The target is the HicB family antitoxin of a toxin-antitoxin system from Lactiplantibacillus mudanjiangensis.

Target sequence: MTETWRVYPVIMSYVPANQPTPYLVEIPAFQGETQGRSVADGMRQARTYMGLAASELIVRGKEVPASETHLPVVSAPTIVTLVEVEIGQV

Starting nanobody, numbered sequentially along the chain: QVQLQESGGGLVQAGGSLRLSCAASGTIFFLSNMGWYRQAPGKQREWVAGINNGGTTNYADFVKGRFTISRDNAKNTVFLQMNSLKPEDTAVYYCNRFRWRTGEPDGPWGKGTQVTVSS

Modelled complex:
Amino acid sequence: MTETWRVYPVIMSYVPANQPTPYLVEIPAFQGETQGRSVADGMRQARTYMGLAASELIVRGKEVPASETHLPVVSAPTIVTLVEVEIGQV
Amino acid sequence: QVQLQESGGGLVQAGGSLRLSCAASGTIFFLSNMGWYRQAPGKQREWVAGINNGGTTNYADFVKGRFTISRDNAKNTVFLQMNSLKPEDTAVYYCNRFRWRTGEPDGPWGKGTQVTVSS
């Protein structure tokens, strides 16, 4: 089966000194990072990051990471969630 | 394959200014955090300044107020404006991708660009 939509863990940490985007966002499946203005913005930025990174991997003939549903263990107040991304969307 | 090409170095008198450029290829530049490092002879390479993919900047204490990092995503280029240069700023300057949280470089090194500040 071809999987068009995949899910990946995203870890967000609140760093108030990092204004205007105090939410630092880790994206382990792509060894990536970004940031956001809020939790919701951080999730949107992560989705955008992963979509663009996946498209670049495809263009270069590289494998896109398989979906990962196992969330890393984190300590409050760090936030971890799954973010869905459409593979092949540019 | 990431490739980095630094330029803009040279010889300048103390108090002078230089603007360094770094052209990046083989990476998705606008997703990358970009930073400048320097290495003086016989010393370890040290972080100078960084700019994340959202445009937020951070600086090492020894250059804060004198150096300005910027980026032009359309040209895949990061810049370092260096003002009020001192002889202790003499070093080879390198750009690289880096991890914003830790400051650790995350790509290969280019050849660098020599900055020499005379007294």

All structures and outcomes here were computational predictions, not laboratory measurements.

## Round 1: positions 26 and 28

Gly26→Asp/Ile28→Leu changed the binder's CDR1, where the Gly26 backbone hydrogen-bonded to target Arg60 and Ile28 lay against target Glu56. Compared with the starting design, the pair produced looser predicted binding. No reliable pose emerged, and neither substitution could be blamed separately.

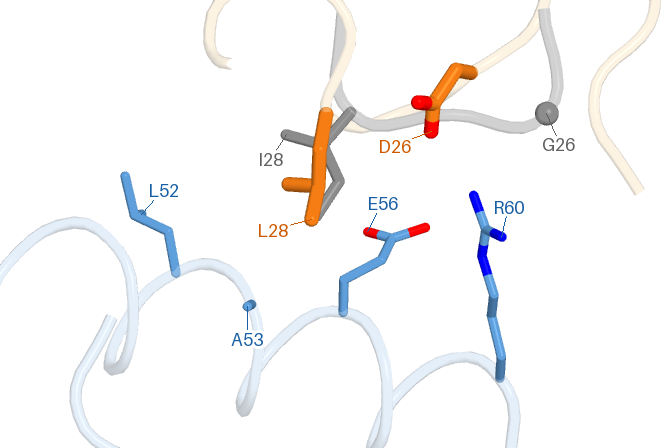
Gly26→Asp/Ile28→Leu laid onto the earlier pose near target Glu56 and Arg60, with old side chains gray, new ones orange and target residues blue. In every panel, a dashed line is a polar contact in that particular model; some don't hold up in repeat predictions, and the text doesn't count them.

## Round 2: position 31

Leu31→Arg replaced a CDR1 leucine that rested on Tyr49 and Leu52 of a target helix. In silico, it looked like a large downgrade. The model could not place the binder confidently, but a charged side chain probably suited this hydrophobic patch poorly.

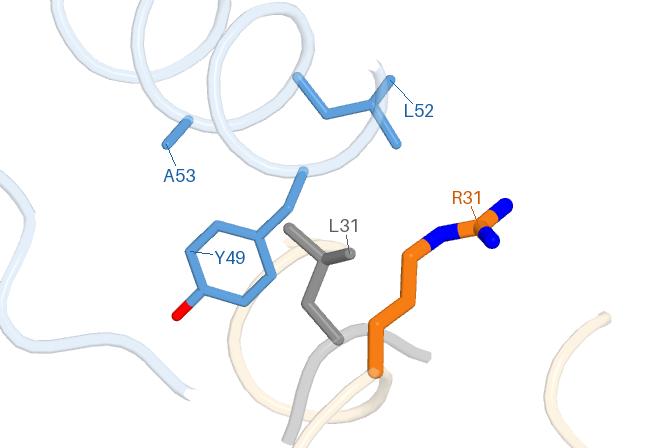
Leu31→Arg beside target Tyr49, Leu52 and Ala53.

## Round 3: position 31

Leu31→Ile put an isomer of leucine against the same target residues, Tyr49 and Leu52. With it, the binder was predicted to hold the target less tightly. The pose was again uncertain. Isoleucine is similarly hydrophobic but branches nearer the backbone, so shape probably mattered too.

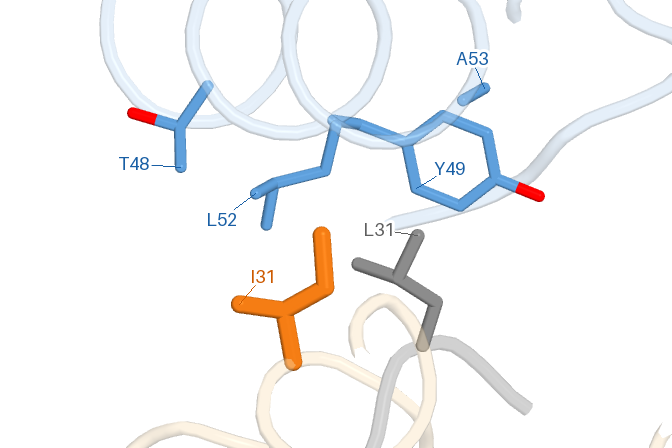
Leu31→Ile beside target Thr48, Tyr49, Leu52 and Ala53.

## Round 4: positions 56 and 103

Thr56→Asn/Gly103→Lys altered a CDR2 threonine that grazed the target loop from Asn18 to Thr21, and a CDR3 glycine without lasting contacts. Together they boosted predicted binding, and both were carried forward.

Asn56 hydrogen-bonded to target Thr21, while Lys103 found no steady partner. Binder Asn53 lost its bond to the target's Glu33 backbone, and binder Arg101 its salt bridge with target Glu26. The new hydrogen bond was a plausible source of the gain, although neither substitution was tested alone.

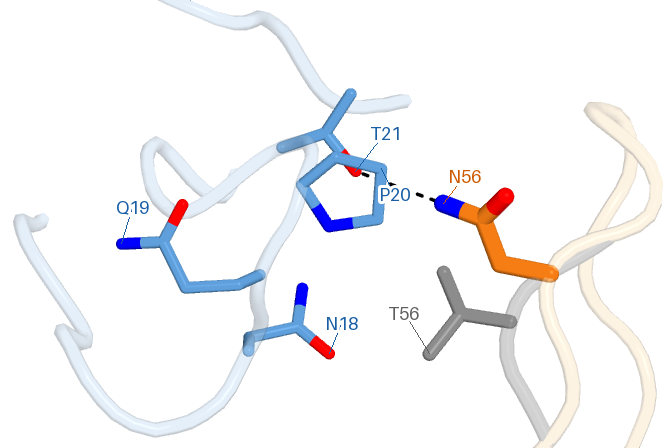
Thr56→Asn beside target Asn18, Gln19, Pro20 and Thr21.

## Round 5: position 105

Pro105→Ala changed a CDR3 residue with no persistent target contact. In the model, the variant looked neither better nor worse than the best design so far, and it was not kept. Alanine also stayed clear of the target, and the proline's rigidity was apparently dispensable.

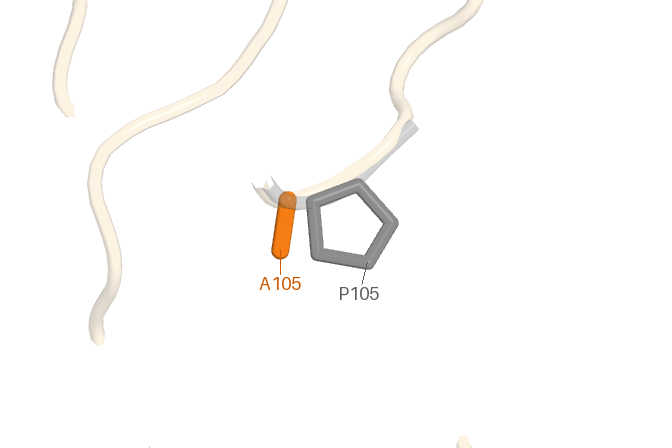
Pro105→Ala, with no target residue close enough to draw.

## Round 6: positions 52 and 56

Asn52→Leu/Asn56→His replaced the CDR2 asparagines that hydrogen-bonded to target Gln35 and Thr21, respectively. The prediction was for weaker binding than with the best design so far. No dependable pose was found. Leucine's side chain cannot hydrogen-bond and histidine is bulkier than asparagine, so either could have contributed.

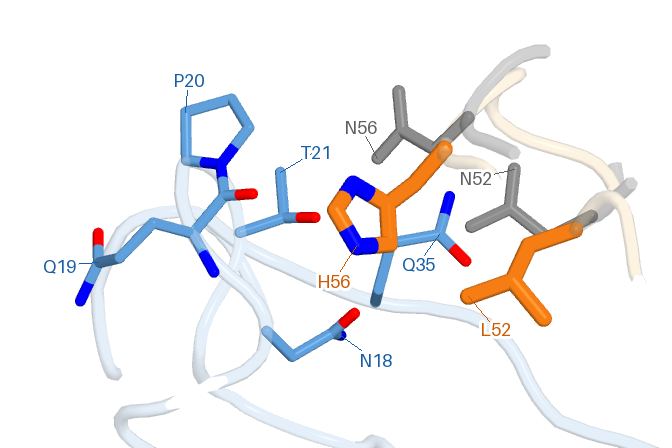
Asn52→Leu/Asn56→His near target Gln35 and the loop from Asn18 to Thr21.

## Round 7: position 56

Asn56→Lys changed only the binder's hydrogen-bond partner for target Thr21. Against the best design so far, it gave looser predicted binding. Lysine leaned on target Asn18 instead, while binder Asn52 and Arg101 lost their packing against target Gln35 and Leu24. A short amide probably met Thr21 better than a long, flexible amine could.

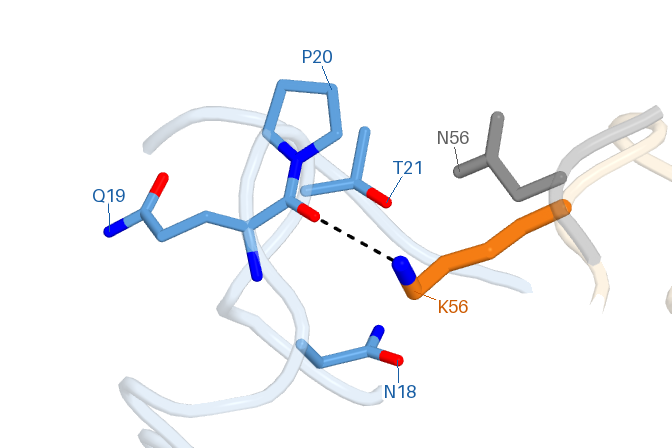
Asn56→Lys beside target Asn18, Gln19, Pro20 and Thr21.

## Round 8: position 98

Phe98→Tyr added a hydroxyl to a CDR3 ring that only brushed target Glu33. Checked computationally, it looked like a downgrade. There was no trustworthy pose, and the original marginal contact did not explain the loss.

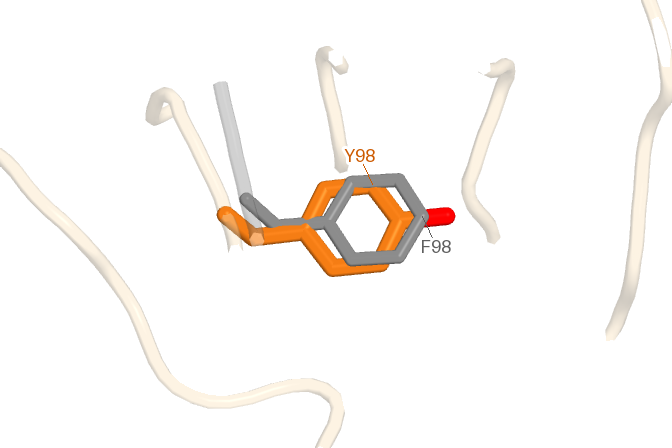
Phe98→Tyr, with no target residue close enough to draw.

## Round 9: position 28

Ile28→Tyr enlarged the CDR1 side chain lying against target Glu56. The binder was now predicted to bind much less tightly. The model settled on no clear pose; the ring may have been too bulky to sit against the helix.

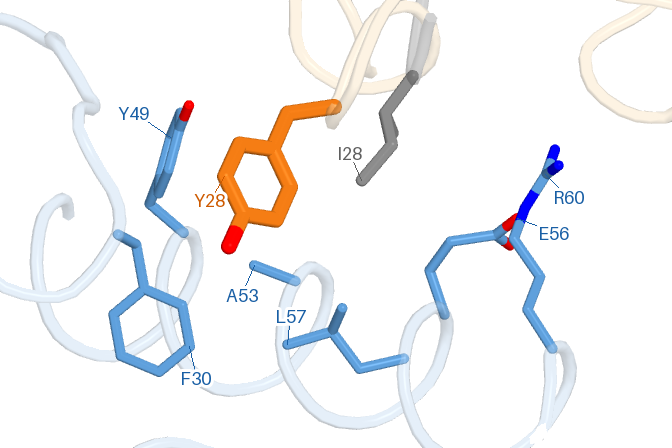
Ile28→Tyr near target Tyr49, Ala53, Glu56, Leu57 and Arg60.

## Round 10: position 56

Asn56→Tyr put an aromatic ring in place of the binder's amide bonded to target Thr21. Its effect was to reduce predicted binding.

The pose shifted, with Tyr56 touching target Thr21, Gln35 and Gln45 and hydrogen-bonding to Asp41. New packing appeared elsewhere, but the Thr21 bond disappeared, as did those from binder Asn53 to target Gln35 and from binder Arg99 to the target's Gln31 backbone. The added contacts apparently did not repay these losses.

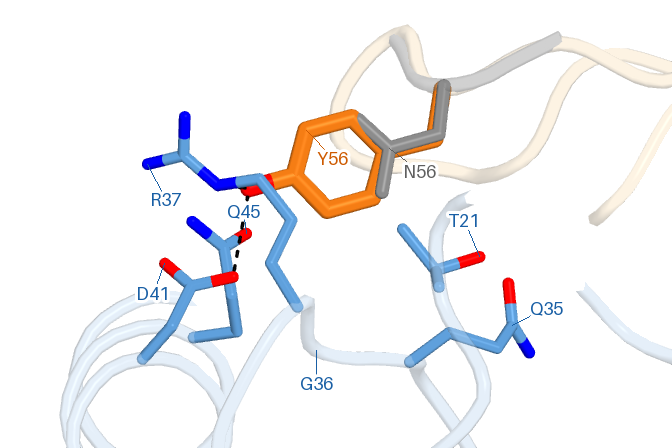
Asn56→Tyr near target Thr21, Gln35, Asp41 and Gln45, with the old binder laid onto the new pose.

## Round 11: position 54

Gly54→Leu added a side chain in CDR2, where glycine had scarcely reached target Gln35. The variant looked like a far better binder in the model and became the best design so far.

Leu54 packed against target Gln35 and Gln45, and binder Trp100 also gained contact with Gln35. Binder Asn52 stopped packing on that glutamine, and Asn53 lost its hydrogen bond to it. Leucine probably filled unused space against the glutamines' methylene groups, showing how polar residues can offer a nonpolar surface.

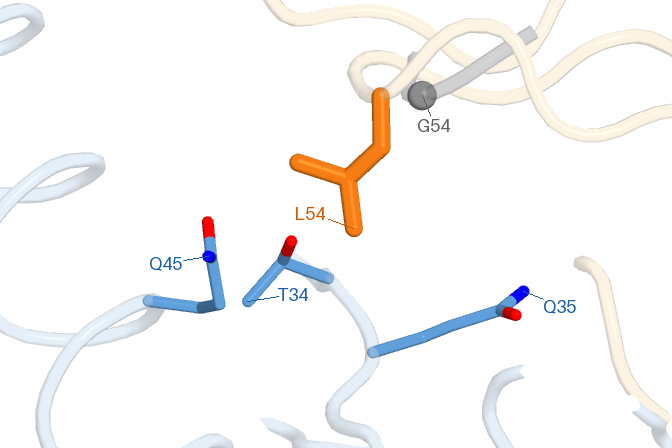
Gly54→Leu beside target Thr34, Gln35 and Gln45.

## Round 12: positions 31 and 56

Leu31→Tyr/Asn56→Asp changed two binder contacts: Leu31 sat on target Tyr49, Leu52 and Ala53, while Asn56 touched Pro20 and bonded to Thr21. Predicted binding was greatly weakened relative to the best design so far.

Asp56 kept both contacts and added a salt bridge with target Arg37. However, the pose moved, and Tyr31 lay on target Thr48 and Leu52 with a backbone bond to Thr34. Binder Phe30, Leu54 and Trp100 lost their packing on target Leu52, Gln35 and Leu24, respectively. The larger ring may have displaced the binder, but the two effects were not separated.

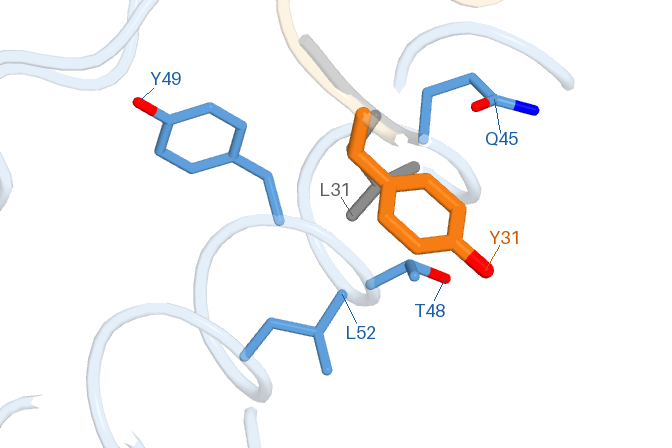
Leu31→Tyr near target Gln45, Thr48, Tyr49 and Leu52, with the old binder laid onto the new pose.

## Round 13: positions 28 and 101

Ile28→Leu/Arg101→Lys made conservative changes to binder residues resting on target Glu56 and Leu24, respectively. The pair yielded looser predicted binding than the best design so far. Both contacts survived, and binder Thr27 even gained contact with target Glu56 and a hydrogen bond to Arg60, so the contacts did not account for the decline.

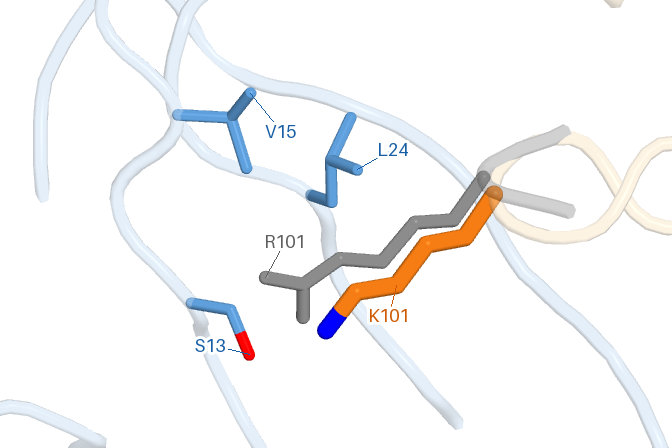
Arg101→Lys beside target Ser13, Val15 and Leu24.

## Round 14: position 31

Leu31→Ile was tried again, now alongside Leu54, at the binder's contact with target Tyr49, Leu52 and Ala53. In silico, it amounted to a large downgrade.

In a shifted pose, Ile31 packed against target Gln45, Thr48 and Tyr49 and made a backbone bond to Thr34. Binder Ile28 moved onto target Tyr49 and Ala53, while Leu54 lost target Gln35. As in round 12, leucine's shape seemed to help keep CDR1 in register along the helix.

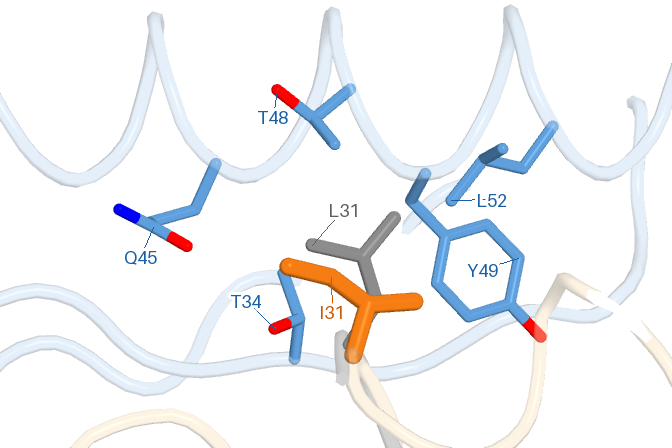
Leu31→Ile near target Thr34, Gln45, Thr48, Tyr49 and Leu52, with the old binder laid onto the new pose.

## Round 15: positions 28 and 53

Ile28→Leu/Asn53→Tyr changed the binder's contact with target Glu56 and its CDR2 hydrogen-bond partner for target Thr34. With both, the binder was expected to bind far less tightly. No convincing pose emerged. Tyrosine may have crowded a small polar site, but Leu28 had appeared only in poorer variants and could have shared responsibility.

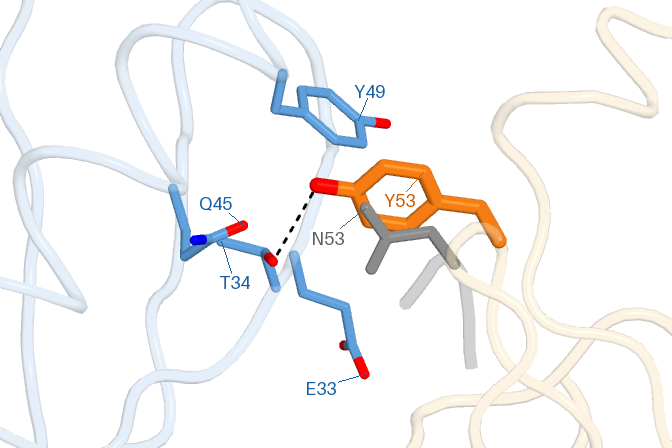
Asn53→Tyr near target Glu33, Thr34, Gln45 and Tyr49.

## Round 16: position 33

Asn33→His replaced the binder's CDR1 amide that hydrogen-bonded to target Glu33. It sharply reduced predicted binding.

His33 bonded to target Glu33 and Gln35, and binder Asn52 and Asn53 regained contacts with Gln35. Yet binder Arg99 lost its bond to the target's Gln31 backbone, and Trp100 its packing on target Leu24 and Gln35. The ring probably gained local contacts at the expense of CDR3's fit.

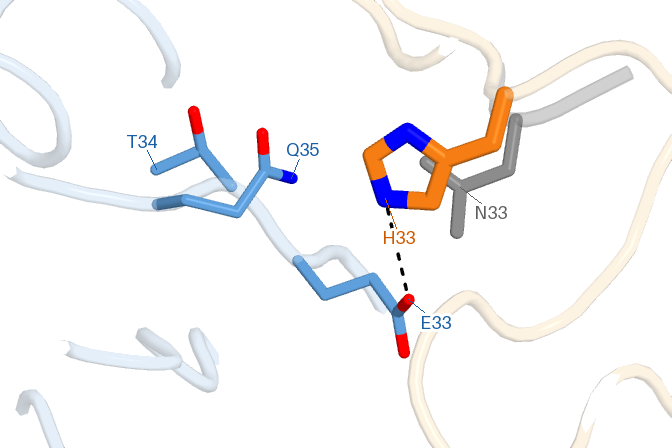
Asn33→His beside target Glu33, Thr34 and Gln35.

## Round 17: position 99

Arg99→Asn shortened a CDR3 residue that packed and formed a salt bridge with target Glu33 and bonded to the Gln31 backbone. The modelled variant looked like a worse binder than the best design so far. Asn99 hardly reached Glu33, and a new bond from binder Arg101 to target Ser13 did not compensate. Arginine's length and charge probably both mattered.

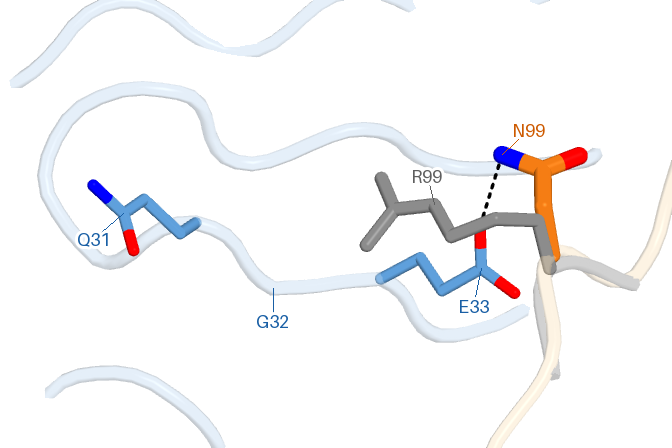
Arg99→Asn beside target Gln31, Gly32 and Glu33.

## What the predictions favored

The best design overall came from round 11 and carried Gly54→Leu/Thr56→Asn/Gly103→Lys. Its interface was modelled confidently, and it was predicted to bind far better than the starting nanobody.

Final sequence: QVQLQESGGGLVQAGGSLRLSCAASGTIFFLSNMGWYRQAPGKQREWVAGINNLGNTNYADFVKGRFTISRDNAKNTVFLQMNSLKPEDTAVYYCNRFRWRTKEPDGPWGKGTQVTVSS

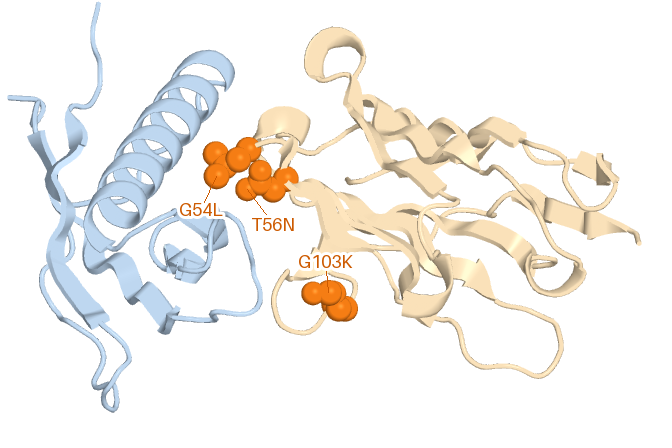
The final complex, with the target pale blue, the binder pale orange and side chains that differ from the start as orange spheres.

Along the target helix, the predictions favored hydrophobic CDR1 residues of particular shapes: Ile28 against Glu56, Phe30 against Leu52, and Leu31 against Tyr49, Leu52 and Ala53. In CDR2, they favored leucine at 54 against target Gln35 and Gln45, the clearest single gain. Small amides at binder positions 33, 52, 53 and 56 supplied hydrogen bonds to target Glu33, Gln35, Thr34 and Thr21, respectively.

In CDR3, the long, positive Arg99 suited target Glu33. Trp100, which was never varied, packed against target Leu24 and Gln35 and bonded to Asn18 and the Glu33 backbone, while Arg101 also rested on Leu24.

The predictions argued against charge or altered branching at binder position 31, larger side chains at 33 and 56, tyrosine at 28 or 98, and shortening Arg99. They favored filling open space while preserving the pose, and repeatedly disfavored variants that gained new contacts at the cost of established ones.